Nanobody variants against toxin CcdB

An arginine on a helix, with a second arginine right beside it, marks the site examined here on toxin CcdB from Xanthomonadaceae. All structures and binding outcomes below come from computed models of the complex, and none is measured.

Target sequence: MSQFCVYANADPASRRAVPCWLNVQSDLIDTVESRVVVPLLPPEQAGPLLTRLMPALPVAGETMVMDTAQITSVPMQMLGPQVANLSSERLLIIEALDFLTHGI

Starting nanobody: QVQLVESGGGMVQPGGSLRLSCAASGFALLLYDLSWVRRAPGKGPEWVSTINSFGNSTSYADSVKGRFTISRDNAKNTLYLQMNSLKPEDTALYYCARLTMITDKYIYDHWGQGTQVTVSS

Folding the sequences together gives this model.
Amino acid sequence: MSQFCVYANADPASRRAVPCWLNVQSDLIDTVESRVVVPLLPPEQAGPLLTRLMPALPVAGETMVMDTAQITSVPMQMLGPQVANLSSERLLIIEALDFLTHGI
Amino acid sequence: QVQLVESGGGMVQPGGSLRLSCAASGFALLLYDLSWVRRAPGKGPEWVSTINSFGNSTSYADSVKGRFTISRDNAKNTLYLQMNSLKPEDTALYYCARLTMITDKYIYDHWGQGTQVTVSS
């Protein structure tokens, strides 16, 4: 599981609402059984957006919205197959996380 | 751009078999539940079968249970429908459709062009 990679949601109960997870946890930090992730949602599910907090990200040719305020920790078992690598978007992702935590 | 392209239709005699394919592009198939829907001449759309995103849960219309099998190959980004013991009543234009959730409603947000299946003597 690599930072800025996107993984399918492996939980059948929540998969319809949250199709996939963005791993935002640094590769240098090993929490063994969990990862800190942000939900990625189809644009239709996102409400009115703050561009800085909820950026649009390309996932396998489709646009998804990073739901930064719903950042959470999930067990490794909740991370299914990798569907995208968003390392090229890391500045946009980091800006959203910084905005969440610092408000500027 | 999201695309779904059906193929594998054709003419077949009653009792015959066909395998339909749906090639997906512009999105990761494994993120979505997928369905086959058909439209017979002079009728509205009829749901045929649904498979969940991981391929481990399937459902079928009563009219096709035991004869049709839905499957998916997420590595090839392809959905399949194996149709056995075909009947004239199965004659229809068959569509591949992608399911998504909008405001607590599970809807089809993208469709293919359809592939024709004709079952006749």

Numbering runs sequentially along each chain, without an antibody scheme. Every edit is made to the binder, and each candidate is built on the running best and compared with it.

1. Problem: The starting design has no reliable pose, so the contacts of Phe27 in CDR1 are unknown. What does Phe27Trp do? Solution: Predicted affinity is lower, and Phe27 stays. The pose remains uncertain, leaving no contacts to explain the result.

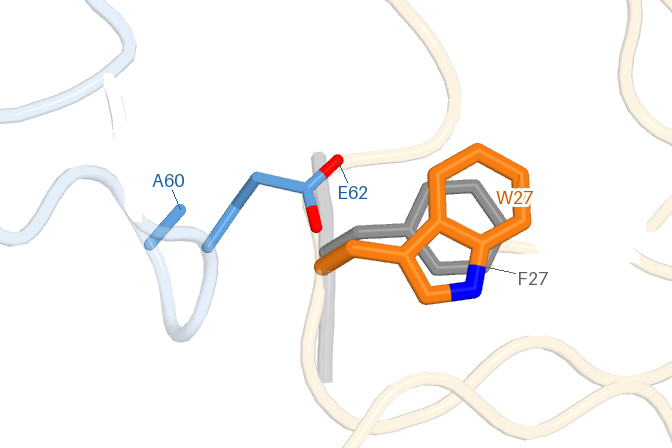
Phe27Trp near target Ala60 and Glu62, with the old side chain gray, the new one orange and target residues blue. Only one of the repeated predictions is pictured each time, with dashes for its possible hydrogen bonds; only those that persist from model to model count as bonds in the text.

2. Problem: Asn56 in CDR2 likewise has no known partner. How does Asn56Glu fare? Solution: Predicted affinity is much higher, making this the running best. The binder now takes a definite pose, with its Glu56 in a salt bridge to target Arg15. Pairing these opposite charges probably helps anchor CDR2.

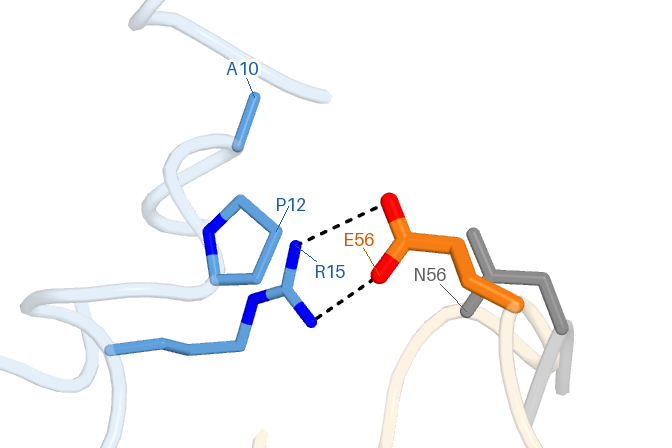
Asn56Glu with target Ala10, Pro12 and Arg15.

3. Problem: Thr103 in CDR3 only grazes target Glu44 and Gln45. What follows from Thr103Gly? Solution: The edit is kept, as predicted affinity is higher. The glycine has no lasting target contact, and binder Phe54 loses touch with target Gly80. The contacts do not explain the gain, though glycine may let the loop bend more comfortably.

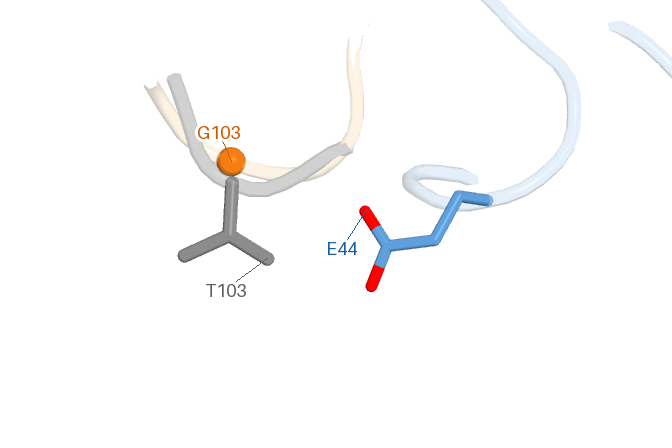
Thr103Gly beside target Glu44.

4. Problem: Binder Phe27 now rests against target Glu62 and shares a backbone hydrogen bond with target Ala60. What about Phe27Tyr? Solution: This candidate has much lower predicted affinity and is dropped. Tyrosine still meets Glu62, but the hydrogen bond is gone. Binder Leu31 leaves target Cys20 while binder Leu30 reaches target Val83, suggesting that the added hydroxyl displaces CDR1.

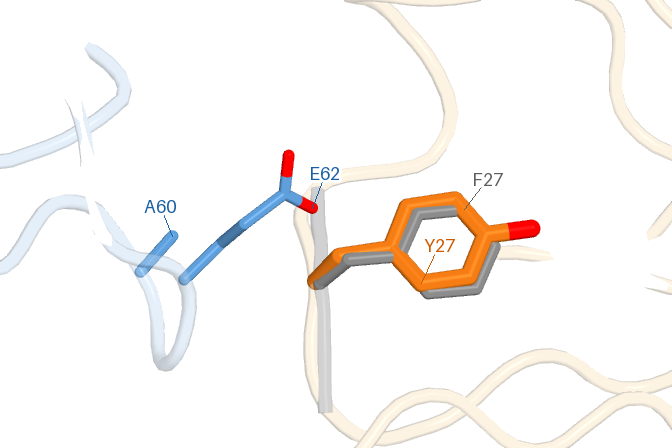
Phe27Tyr with target Ala60 and Glu62.

5. Problem: Binder Glu56 forms a salt bridge with target Arg15. How does Glu56Gln compare? Solution: Predicted affinity is lower, so glutamate stays. Glutamine, similar in size but neutral, holds no steady contact, which points to the charge as the useful feature. Contacts also rearrange around CDR1, including a new backbone hydrogen bond between binder Gly26 and target Glu62.

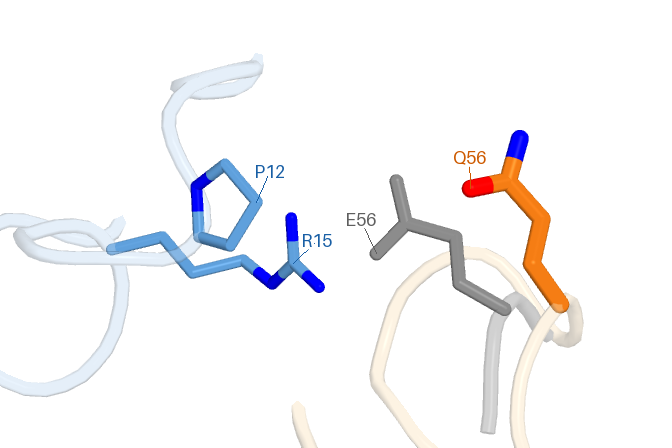
Glu56Gln near target Pro12 and Arg15.

6. Problem: Ser53 in CDR2 just brushes target Arg15. What happens with Ser53Tyr? Solution: Serine is retained, because predicted affinity is far lower. The binder can no longer be placed reliably, perhaps because a large ring does not fit here.

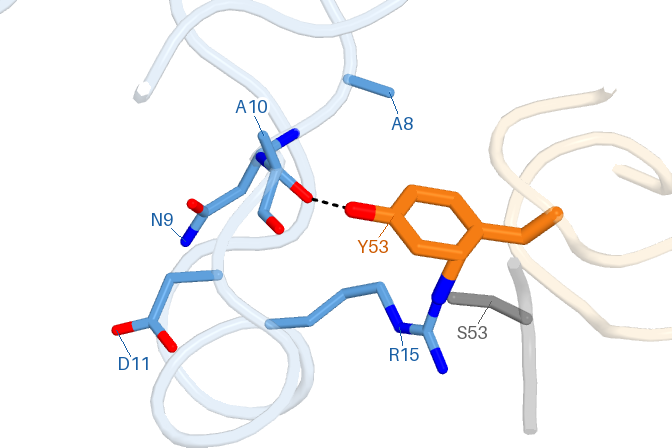
Ser53Tyr with target Ala8, Asn9, Ala10, Asp11 and Arg15.

7. Problem: Met101 in CDR3 lies against target Arg16. What does Met101Phe bring? Solution: It brings lower predicted affinity and is set aside. Phenylalanine keeps the Arg16 contact and adds a backbone hydrogen bond to target Gln45, so the contacts alone do not account for the loss.

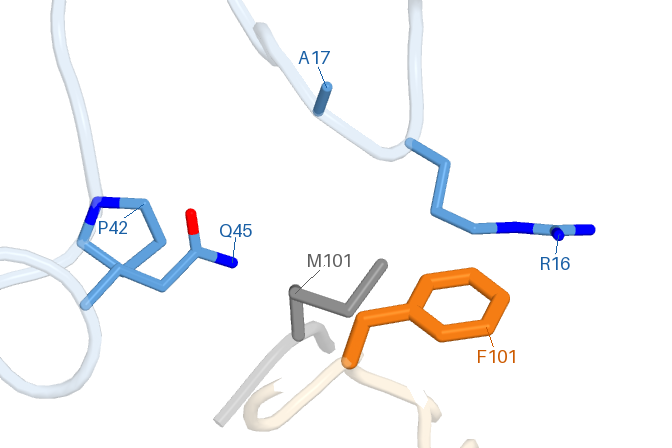
Met101Phe among target Arg16, Ala17, Pro42 and Gln45.

8. Problem: Arg98 in CDR3 makes a salt bridge with target Glu62. What is the effect of Arg98Gly? Solution: Predicted affinity is much lower, and the running best stands. No dependable pose emerges. Glycine cannot supply the charge pair, which is probably an anchor, and may also loosen the base of the loop.

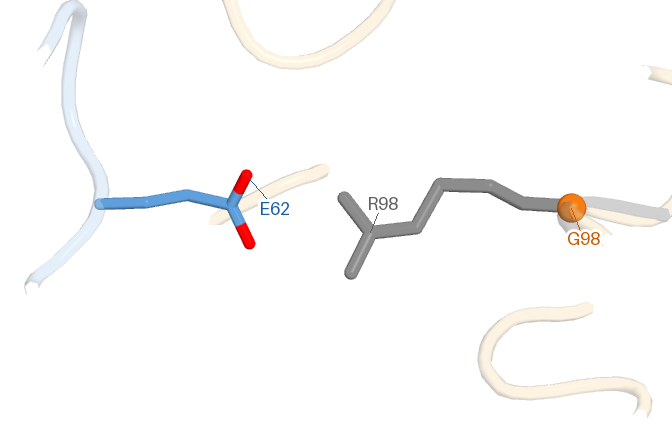
Arg98Gly laid onto the earlier design's pose, beside target Glu62.

9. Problem: Tyr106 in CDR3 leans on target Arg16. How does Tyr106Phe do? Solution: With predicted affinity lower, the edit is discarded. The ring still touches Arg16, and binder Met101 gains a backbone hydrogen bond to target Gln45. The tyrosine hydroxyl seems to help in a way these contacts do not reveal.

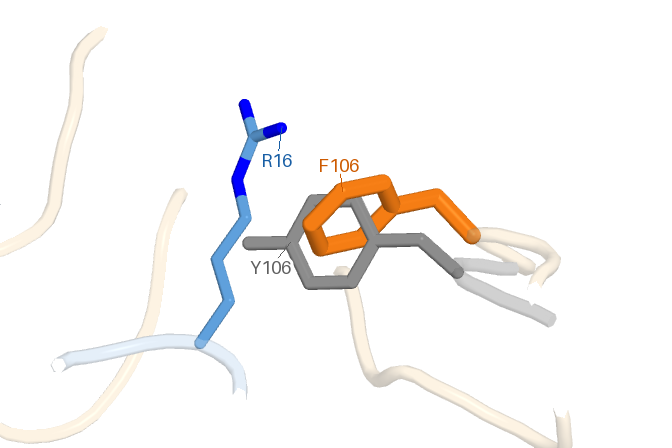
Tyr106Phe next to target Arg16.

10. Problem: Binder Phe27 contacts target Ala60 and Glu62, while binder Ser53 lightly touches target Arg15. What comes of Phe27Tyr + Ser53Leu? Solution: Predicted affinity is far lower, and neither edit is kept. The pose shifts: tyrosine meets target Glu62 and Met64 without the Ala60 hydrogen bond, and leucine sits against target Ala8, Arg15 and Pro81. Phe27Tyr is already costly alone, so the leucine's share is unclear.

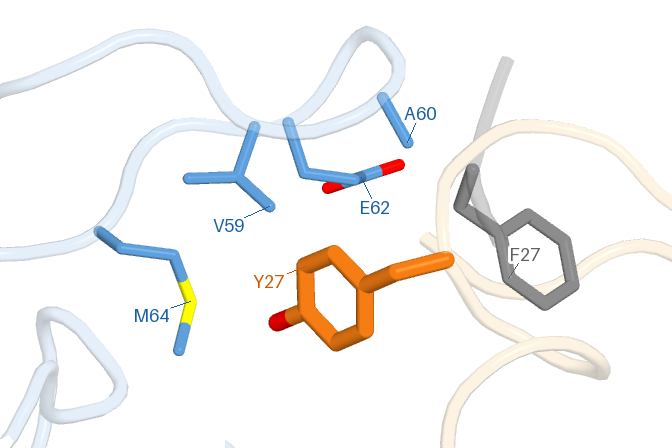
Phe27Tyr with target Val59, Ala60, Glu62 and Met64.

11. Problem: Leu30 in CDR1 nestles against target Ala8 and Pro81, and binder Met101 against target Arg16. How does Leu30Ile + Met101Trp fare? Solution: The pair gives higher predicted affinity and becomes the running best. Both positions keep their partners. Binder Gly103 gains a backbone hydrogen bond to target Arg16, and binder Phe54 regains target Gly80. Meanwhile binder Leu31 leaves target Cys20 and Val83, and binder Tyr106 leaves target Arg16. Tryptophan's broad, electron-rich ring may suit arginine better than phenylalanine's does, but neither edit can be credited separately.

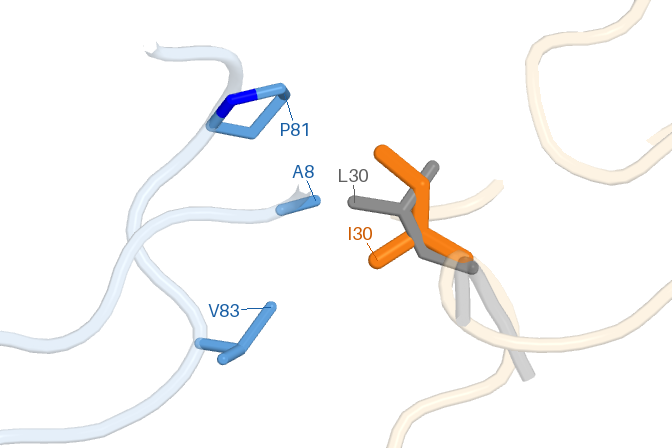
Leu30Ile with target Ala8, Pro81 and Val83.

12. Problem: Phe54 in CDR2 sits among target Ala8, Asn9, Ala10, Arg15, Gly80 and Pro81. What does Phe54Arg do? Solution: Predicted affinity is much lower, so phenylalanine remains. The pose becomes uncertain, plausibly because the edit removes a well-seated ring and brings positive charge close to target Arg15.

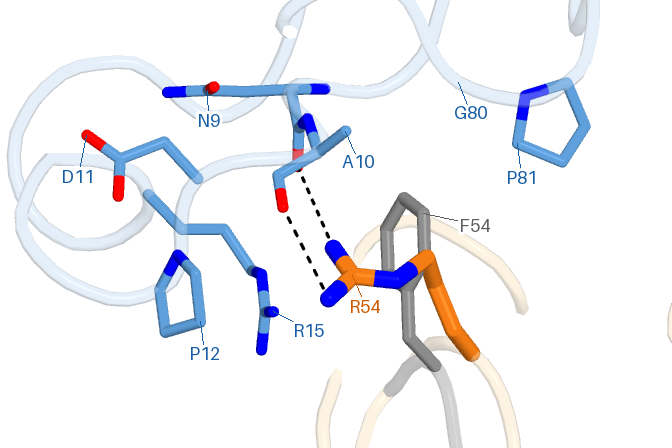
Phe54Arg with target residues including Asn9, Ala10, Arg15, Gly80 and Pro81.

13. Problem: Binder Glu56 and Asp104 form salt bridges with target Arg15 and Arg16, respectively. What results from Glu56Asp + Asp104Gly? Solution: Lower predicted affinity leaves the running best unchanged. Neither new residue holds a steady contact, and binder Gly103 loses its hydrogen bond to target Arg16. Aspartate may be too short at position 56, and glycine has no charge to offer, but their effects cannot be separated.

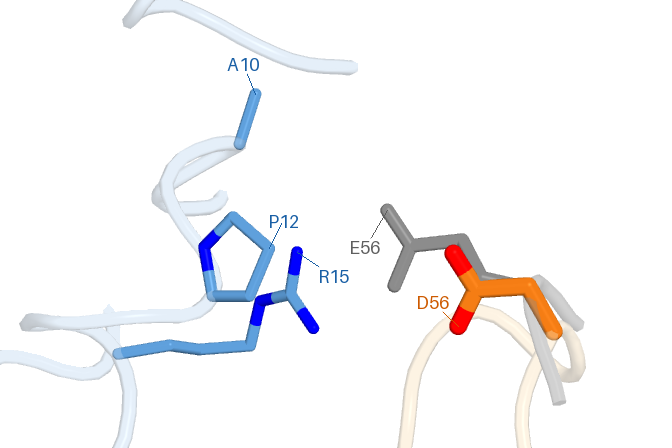
Glu56Asp near target Ala10, Pro12 and Arg15.

14. Problem: Binder Phe54 fills the patch around target Ala8, Arg15 and Pro81, and binder Trp101 rests on target Arg16. What about Phe54Leu + Trp101Thr? Solution: Both edits are dropped, with predicted affinity far lower. Leucine reaches only Arg15 and Pro81, threonine merely skims target Arg16 and Gln45, and binder Gly103 loses its hydrogen bond. The smaller side chains probably cover too little surface, though either could dominate the loss.

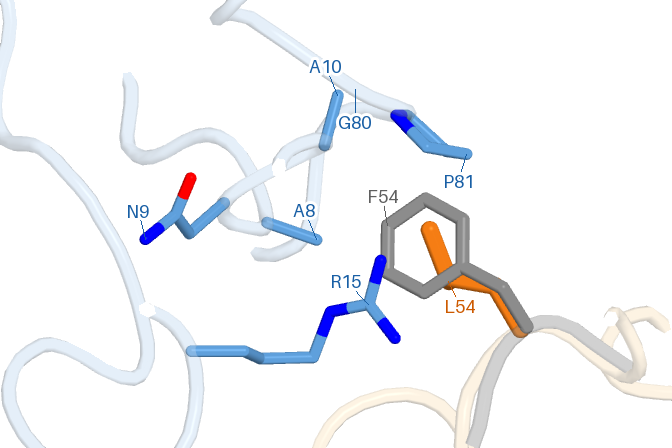
Phe54Leu among target Ala8, Asn9, Ala10, Arg15, Gly80 and Pro81.

15. Problem: Asn52 in CDR2 makes glancing contact with target Arg15. How does Asn52Trp compare? Solution: Its predicted affinity is much lower, and asparagine stays. There is no trustworthy pose to inspect, but the bulky ring may crowd CDR2 against Arg15.

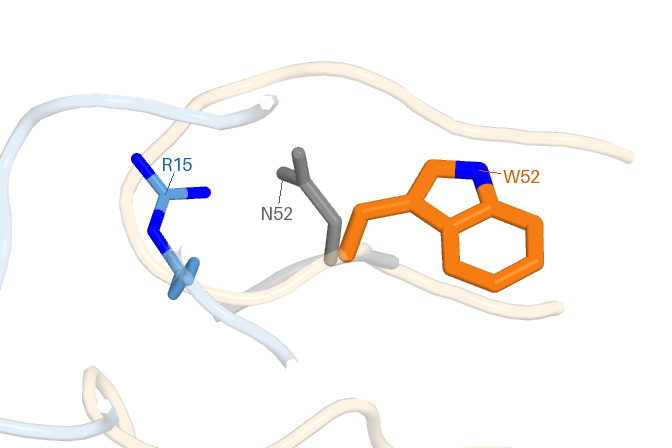
Asn52Trp laid onto the earlier design's pose, beside target Arg15.

16. Problem: Thr100 in CDR3 has no regular partner on the target. What happens with Thr100Arg? Solution: Predicted affinity is higher, and this candidate becomes the running best. The long, positive side chain forms a salt bridge with target Glu44, which likely outweighs the lost contact between binder Ile30 and target Pro81.

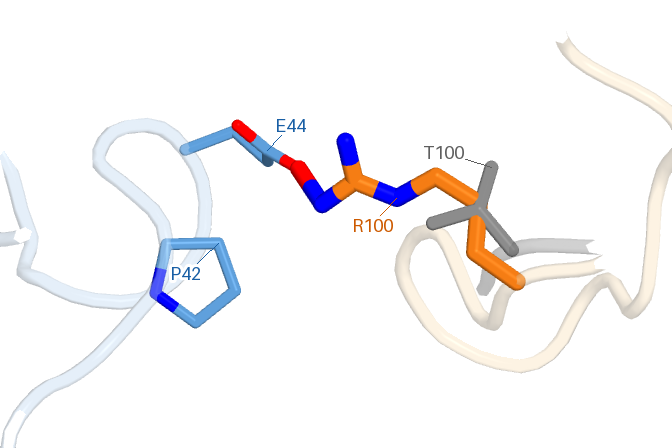
Thr100Arg with target Pro42 and Glu44.

The best design overall carries Leu30Ile + Asn56Glu + Thr100Arg + Met101Trp + Thr103Gly. Its interface is confidently modelled, and its predicted affinity is much higher than that of the start.

Final sequence: QVQLVESGGGMVQPGGSLRLSCAASGFALILYDLSWVRRAPGKGPEWVSTINSFGESTSYADSVKGRFTISRDNAKNTLYLQMNSLKPEDTALYYCARLRWIGDKYIYDHWGQGTQVTVSS

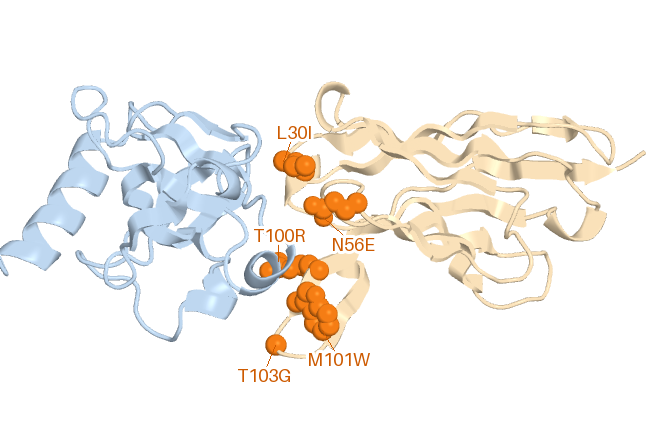
The whole final complex, with the target pale blue, the binder pale orange and side chains that differ from the start as orange spheres.

What does this target want from a binder? The predictions favor complementary charges with enough reach: binder Glu56 for target Arg15, binder Arg98 for target Glu62, and binder Arg100 for target Glu44. They also favor binder Phe54 in the patch around target Ala8, Arg15 and Pro81. Target Arg16 is met by the binder's Trp101 ring and Gly103 backbone, although the tryptophan's benefit is seen only together with Ile30. In CDR1, Phe27 lies against target Glu62 and Tyr32 hydrogen-bonds to it, while the binder's nonpolar Ala28, Ile30 and Leu31 cover target Val83 and Ala8.

The predictions disfavor removing the charge at binder positions 56 or 98, placing large rings at 52 or 53, putting arginine at 54, exchanging Phe27 for tyrosine or tryptophan, and using phenylalanine at 101 or 106.